User: Which surface does this nanobody cover on the 4-vinyl reductase 4VR domain-containing protein from Sporomusa sphaeroides?

Target: MRQVLREAYGEEQTAALFRRAGQVAGSTFALGRMKLDMGLDAFAAQLQQVFSEEKIGILRLEEFDSATGRFVLTVGEDLGCSGLPVTNEMVCSYDEGFLAGILKEYTGVSYSVKEIDCWANGGRVCRFQGVPGGEGG

Starting nanobody: QVKLQESGGGLVQPGESLTLSCAVSVRGGLPNILGWYRQAPGKQREMVASIANIGYAVYLDSVKGRFTVSRDNTKNTVKLQMNSLKPEDTAIYYCNADIRIGYPRNDYWGQGTQVTVSS

Folding the sequences together gives this model.
């Protein structure tokens, strides 16, 4: 599906479509599978647990800055990126949206999430940065 | 039951400061967003400042740099420090809590506290 959309609409529009789909899915996931009325440490632990239980990936919270609202997360063995041809940013746009949707439901503010790094560590691991004020919504 | 109780309003001169406080009583859980709205006579209610459970704050442009919102998640309180007050800041100030209880979002409001800045 991704390859057909890239050929029909180009990379930018295809990435935007996957990011939007991810955002809807992430919001739905947070509302349906998570408790959101808790502090960050408990929320992060819950998020890591449900990612593992739902086989989405191995999530870690690397950084959080309360002054800016900035998150840095890593997701290893990410189901959303696995099994597809390796393409640039477009392959992980769904995960960008998915994390943005979750963060929006937890915090109440819109987030812009971007993949800033990927590497191999027994499997594919990607790092995502989230900042408030994005066009996710 | 959710109750919001504002305090700290009053009459002040231009350039003076006020601190508004709001106590949020909830049956467990942490409000996702706490905030302050205001409504001047003949105007619509507008967001003045809000602060997320993670400490991220957003401000109305006209109060940025003069007002500071803060929250204490242990006591479930939110405060608005209002410095360099102007006659244009005269309004009823309302505390607001966005609390996620179950699936539907719920907004809760205080009764409001009057802030009057003399002209």
């Amino acid at each position: 599906m991704r390859q057909v959309l890239r050929e029909a609409y180009g990379e930018e529009q295809t990435a935007a479509l996957f990011r939007r789909a991810g955002q809807v899915a992430g919001s739905t996931f947070a509302l349906g599978r998570m408790k959101l009325d808790m502090g960050l440490d408990a929320f992060a632990a819950q998020l890591q647990q449900v990612f593992s239980e739902e086989k989405i990936g191995i999530l870690r919270l690397e950084e959080f800055d309360s002054a800016t609202g900035r998150f840095v997360l890593t997701v290893g063995e990410d189901l959303g990126c696995s099994g597809l041809p390796v393409t640039n940013e477009m392959v992980c746009s769904y995960d960008e949206g998915f994390l943005a949707g979750i963060l929006k439901e937890y915090t109440g503010v819109s987030y812009s999430v971007k993949e800033i790094d990927c590497w191999a560590n027994g499997g594919r691991v990607c790092r995502f940065q989230g900042v408030p004020g994005g066009e996710g919504g | 039951q959710v109750k919001l109780q504002e305090s700290g309003g009053g009459l002040v001169q231009p350039g003076e400061s006020l601190t508004l406080s709001c106590a949020v009583s909830v049956r467990g859980g942490l409000p996702n967003i706490l905030g302050w709205y205001r409504q001047a006579p003949g105007k619509q209610r507008e967001m003045v400042a809000s602060i997320a459970n993670i400490g991220y704050a957003v401000y109305l442009d006209s109060v940025k740099g003069r007002f500071t919102v803060s929250r204490d998640n242990t006591k479930n309180t939110v405060k608005l420090q209002m410095n360099s007050l102007k006659p244009e800041d005269t309004a009823i100030y309302y505390c607001n809590a966005d609390i996620r209880i179950g699936y539907p979002r719920n907004d809760y409001w205080g009764q409001g506290t009057q802030v009057t800045v003399s002209s």

Reply: It covers a patch where the target's helical L31 and E105 to T107 meet the L36 to M38 loop, G108, V109 and the region around F64. All structures and binding effects here are computed, not measured. Numbering runs sequentially along each chain, without an antibody scheme.

The binder's CDR1 lies against the target loops, CDR2 reaches toward F64, and R100 in CDR3 forms a salt bridge with target E105. Each design is compared with the incumbent, the best so far.

User: Does Y56N+Y103Q strengthen binding?

Reply: No, predicted binding gets far weaker. Binder Y56 rests against target T68, G69, V109 and P132, and binder Y103 against target L31. With small amides replacing both rings, no reliable pose emerges. Lost aromatic packing is a plausible cause, though neither position is isolated.

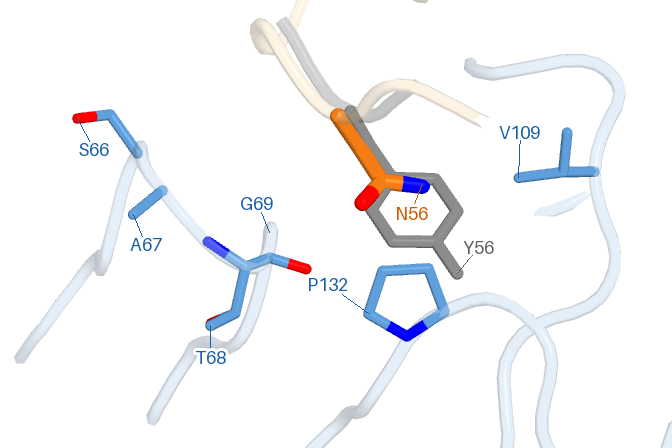
Y56N near target T68, G69, V109 and P132, with the old side chain gray, the new one orange and the target blue. These views use one predicted model apiece and draw its polar contacts as dashes; the text follows the consensus of the predictions, so the two can differ.

User: Would I54M tighten or loosen the grip?

Reply: Loosen it greatly, by prediction. In CDR2, I54 nestles against target F64, F71 and T107, whereas the methionine design cannot be placed with confidence. Both residues are hydrophobic, so this spot may prefer a compact, branched side chain to a long, flexible one.

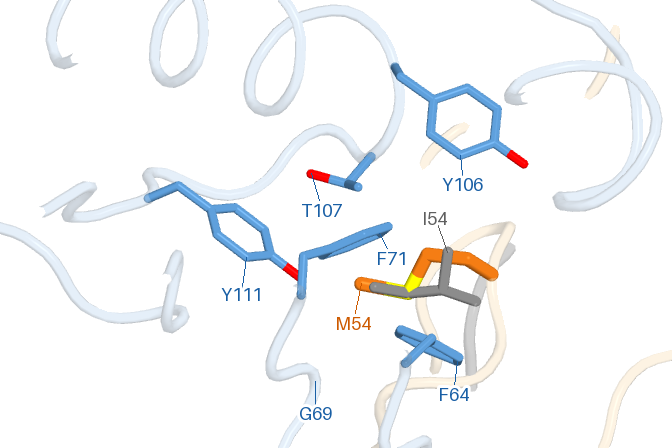
I54M beside target F64, F71 and T107.

User: After Y56N+Y103A, does binding go down?

Reply: Yes, predicted binding falls sharply. The same tyrosines are removed from their target contacts, and again the pose is uncertain. Alanine at binder position 103 rescues nothing, but both designs share Y56N, so that position's own importance remains unclear.

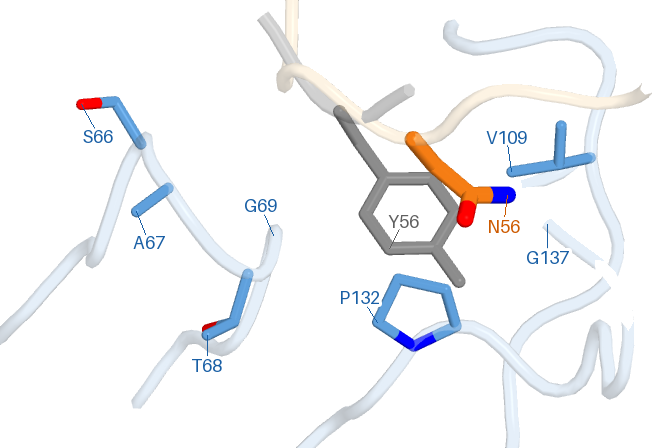
Y56N with target T68, G69, V109 and P132.

User: Summarise the binding consequence of I33V+I54V.

Reply: Enhanced predicted binding, making this the incumbent. In CDR1, I33 lies against target G108, while V33 only grazes T107 and G108. Binder V54 keeps target F64 and exchanges F71 and T107 for Y106. Valine retains the branching with less bulk, which may let the loops settle better, but either substitution could be responsible.

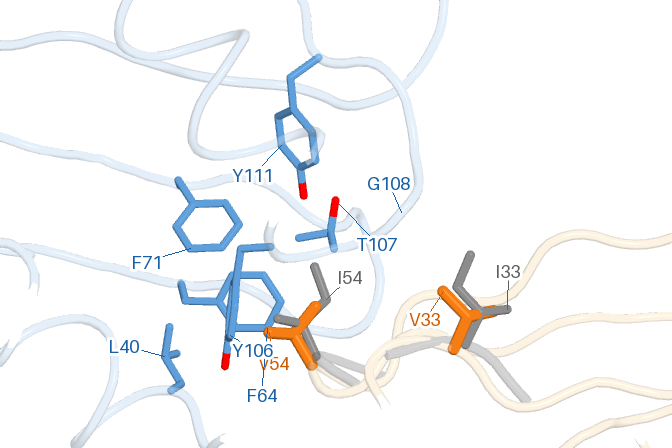
I33V+I54V among target F64, F71, Y106, T107 and G108.

User: Does L30E+I101Q lose affinity?

Reply: Yes, predicted affinity drops, and the incumbent stays. Binder L30 has a backbone hydrogen bond to target D37 and leans on M38, while binder I101 in CDR3 touches D37. Both replacements merely brush that loop, although binder V54 picks up target T107. A carboxylate near acidic D37 may be unfavorable, as may losing hydrophobic surface.

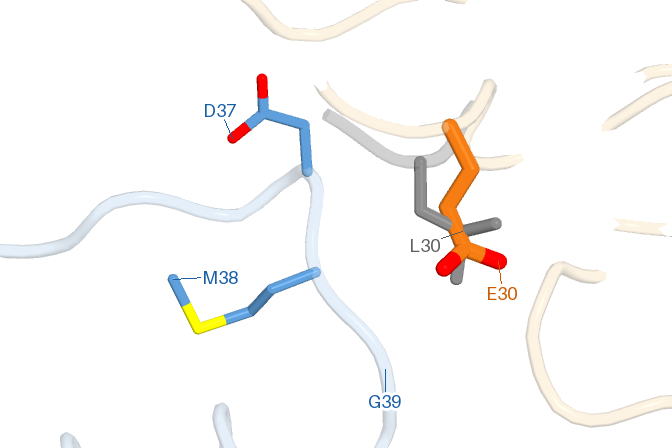
L30E beside target D37, M38 and G39.

User: Would swapping the incumbent for N32L improve our hit?

Reply: Yes, a predicted improvement, and it carries forward. In CDR1, N32 hydrogen-bonds to the backbone of target L36 and Y106. Leucine instead sits against target G108, and the pose shifts. Binder L30 trades its hydrogen bond and M38 contact for packing against target D37, and binder N53 stops packing against target Y106. Binder V54 and R100 gain contact with target T107 and L31, respectively. The new fit apparently outweighs the lost hydrogen bonds.

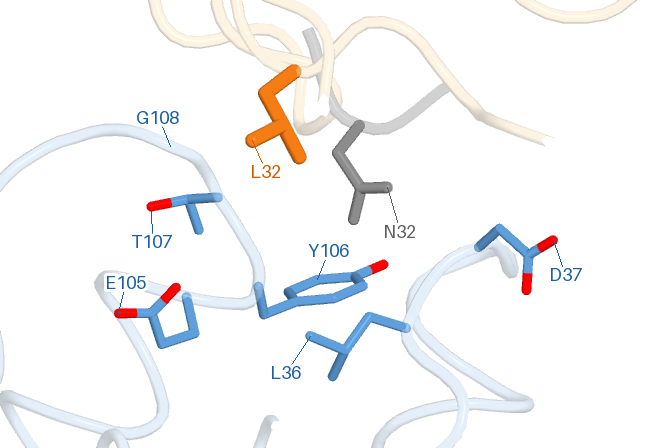
N32L near target L36, Y106 and G108.

User: Does L34M+N53R strengthen binding?

Reply: Yes, modelled binding strengthens, giving a new incumbent. In CDR2, N53 hydrogen-bonds to the backbone of target Y106. R53 keeps that bond, reaches the backbone of L36 and M38, and lies along Y106 and T107. Binder A52 also gains target V109. Arginine's length and hydrogen-bond donors suit exposed carbonyls, making it the likelier contributor. Binder position 34 has no lasting contact before or after, though an indirect effect is possible.

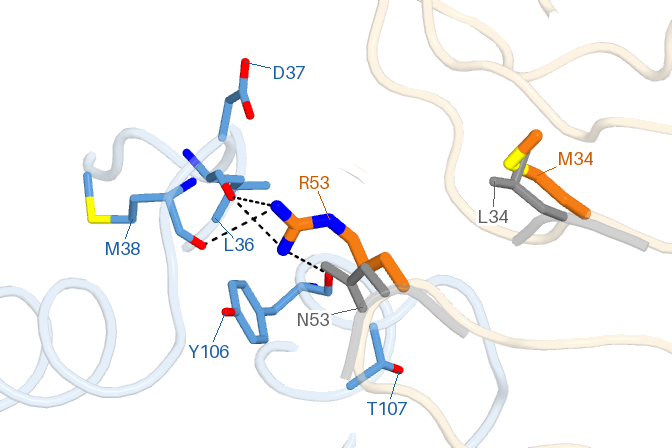
L34M+N53R with target L36, M38, Y106 and T107.

User: Would R53N+V54I tighten or loosen the grip?

Reply: Loosen it, the prediction says, so neither reversion is kept. Binder N53 still bonds to target Y106 but no longer to L36 and M38. Binder I54 adds target F71, while binder A52 loses target V109. Asparagine's shorter reach plausibly explains the decline.

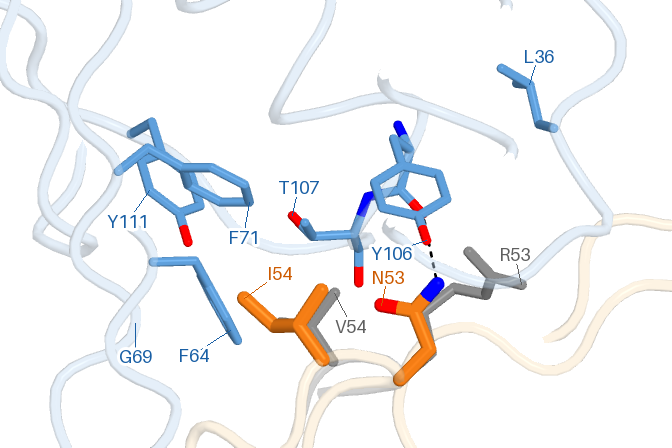
R53N+V54I near target L36, F64, F71 and Y106.

User: After N106G in the binder, does binding go down?

Reply: Yes, computed binding drops steeply. This CDR3 position has no stable target contact as either residue, and only the contact of binder A52 with target V109 disappears. That hardly explains so large a loss. Glycine might make the loop too flexible.

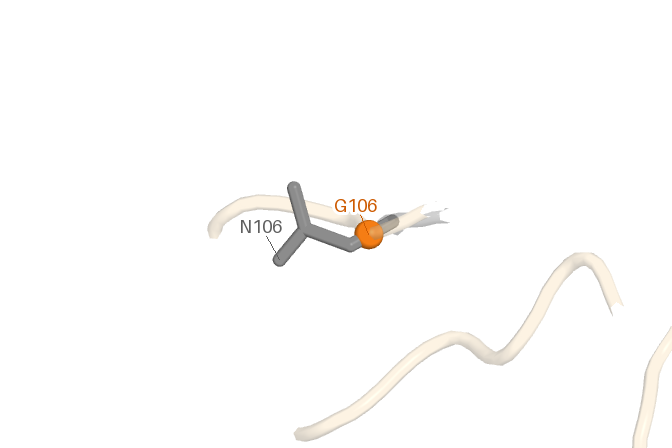
N106G, with the old binder laid onto the new pose and no target residue close enough to draw.

User: Summarise the consequence of V54I alone.

Reply: Essentially unaltered predicted binding, so V54 stays. Either residue touches target F64, Y106 and T107. Binder Y103 gains target L31 as binder A52 loses target V109. This points to R53N as the costly part of the earlier double reversion.

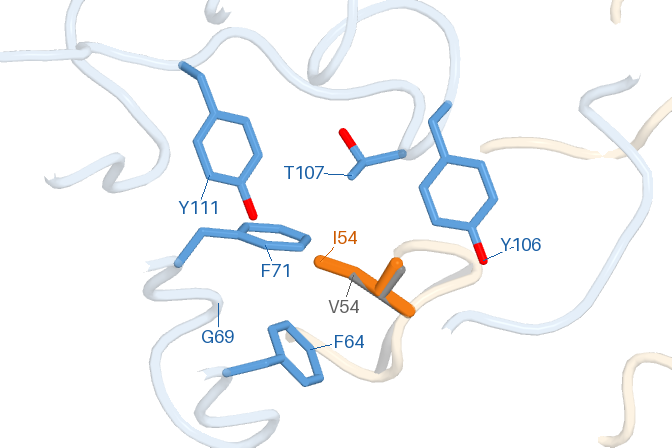
V54I beside target F64, Y106 and T107.

User: Does L30V+L32A lose affinity?

Reply: Yes, a large loss is predicted. Binder L30 covers target L36 and D37, and binder L32 covers target G108. Shortening both leaves no dependable pose. CDR1 may need their bulk to reach the surface, though their shares cannot be separated.

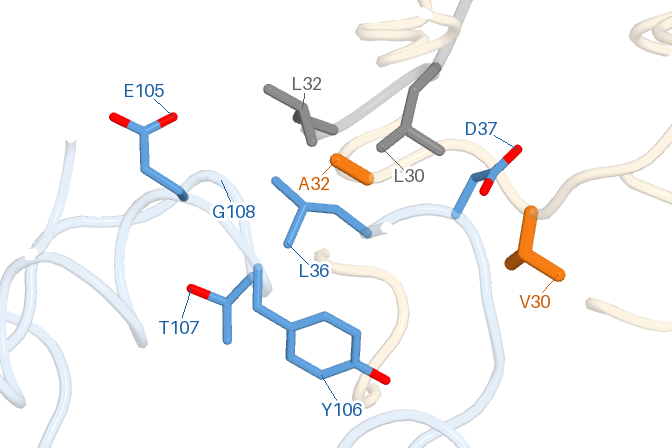
L30V+L32A near target L36, D37 and G108.

User: Would swapping the incumbent for L30Q improve our hit?

Reply: No, it is predicted to be a lateral change, and L30 stays. Glutamine keeps the contact with target D37 and gives up L36. Binder position 30 thus seems to accept a neutral polar side chain of similar size.

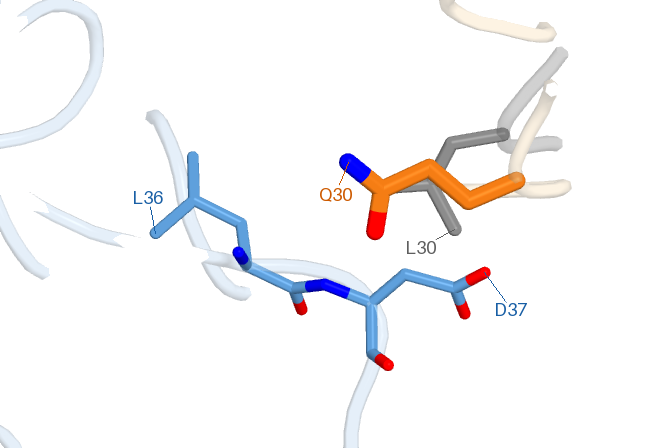
L30Q beside target L36 and D37.

User: Does R100G strengthen binding?

Reply: No, binding is expected to be far weaker. Binder R100 rests on target L31 and holds E105 through both a salt bridge and a hydrogen bond to its backbone. Glycine removes the whole side chain, and no trustworthy pose remains. This suggests an anchor, although added loop flexibility may also contribute.

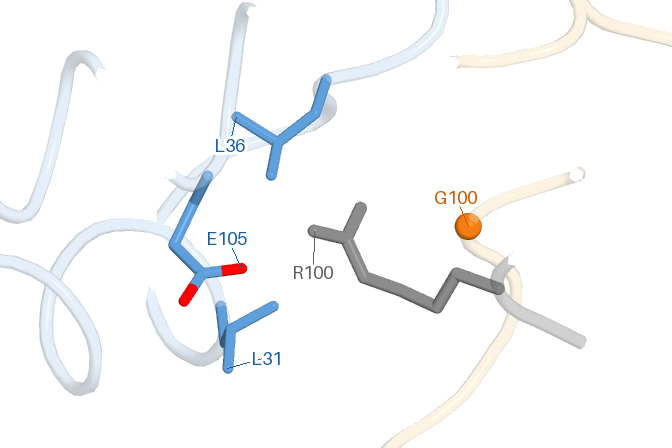
R100G with target L31, L36 and E105.

User: Would P31V+P104V tighten or loosen the grip?

Reply: Tighten it, by prediction, and this becomes the incumbent. Neither binder position, in CDR1 and CDR3 respectively, steadily touches the target before or after. Binder Y103 regains target L31, while binder A52 slips from target V109. Replacing prolines may relax the loops, but the contacts do not settle the cause.

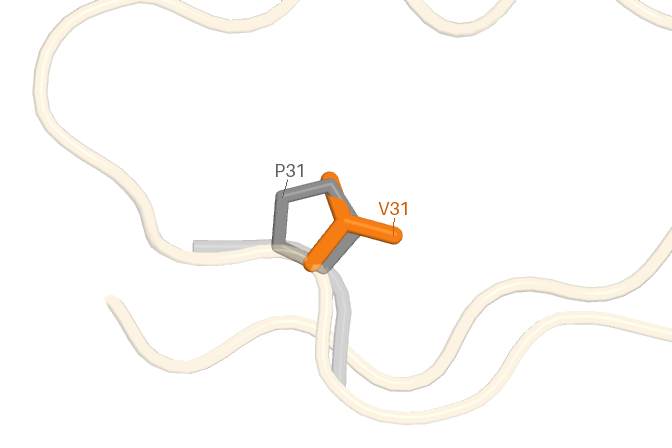
P31V, with no target residue near enough to draw.

User: After A52S+G102D, does binding go down?

Reply: No, predicted binding stays about level, and the incumbent stands. In CDR2, A52 skims target T107 and V109, whereas S52 sits against V109. Binder R53 adds a backbone-to-backbone hydrogen bond with target T107, and CDR3 position 102 has no steady contact either way. The added contacts bring no clear net benefit.

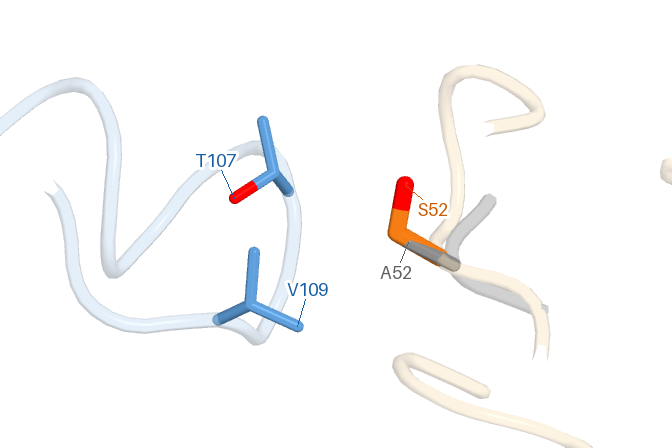
A52S beside target T107 and V109.

User: Which design is best overall, and what does this target want?

Reply: The best carries P31V+N32L+I33V+L34M+N53R+I54V+P104V. It is predicted to bind far better than the start, with a confidently modelled interface.

Final nanobody: QVKLQESGGGLVQPGESLTLSCAVSVRGGLVLVMGWYRQAPGKQREMVASIARVGYAVYLDSVKGRFTVSRDNTKNTVKLQMNSLKPEDTAIYYCNADIRIGYVRNDYWGQGTQVTVSS

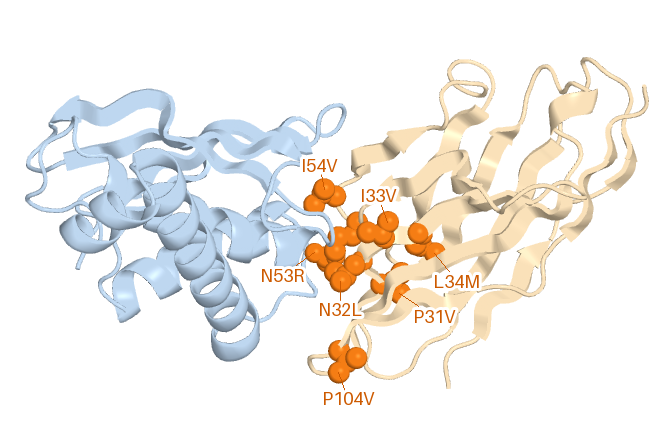
The final complex, with the target pale blue, the binder pale orange and side chains that differ from the start as orange spheres.

The predictions favor arginine at binder position 53, reaching the backbone of target L36, M38 and Y106, and at 100, pairing with target E105. They favor compact, branched valine or isoleucine at binder position 54 against target F64, and leucine at 32 over target G108, which binder V33 and R105 also contact. Binder Y56 and Y103 supply aromatic packing, while position 30 accepts leucine or glutamine. Away from direct contact, valines at binder positions 31 and 104 are favored as a pair.

In the binder, the predictions argue against methionine at 54, glycine at 100 or 106, replacing both tyrosines with smaller residues, shortening L30 and L32 together, and combining L30E with I101Q beside target D37.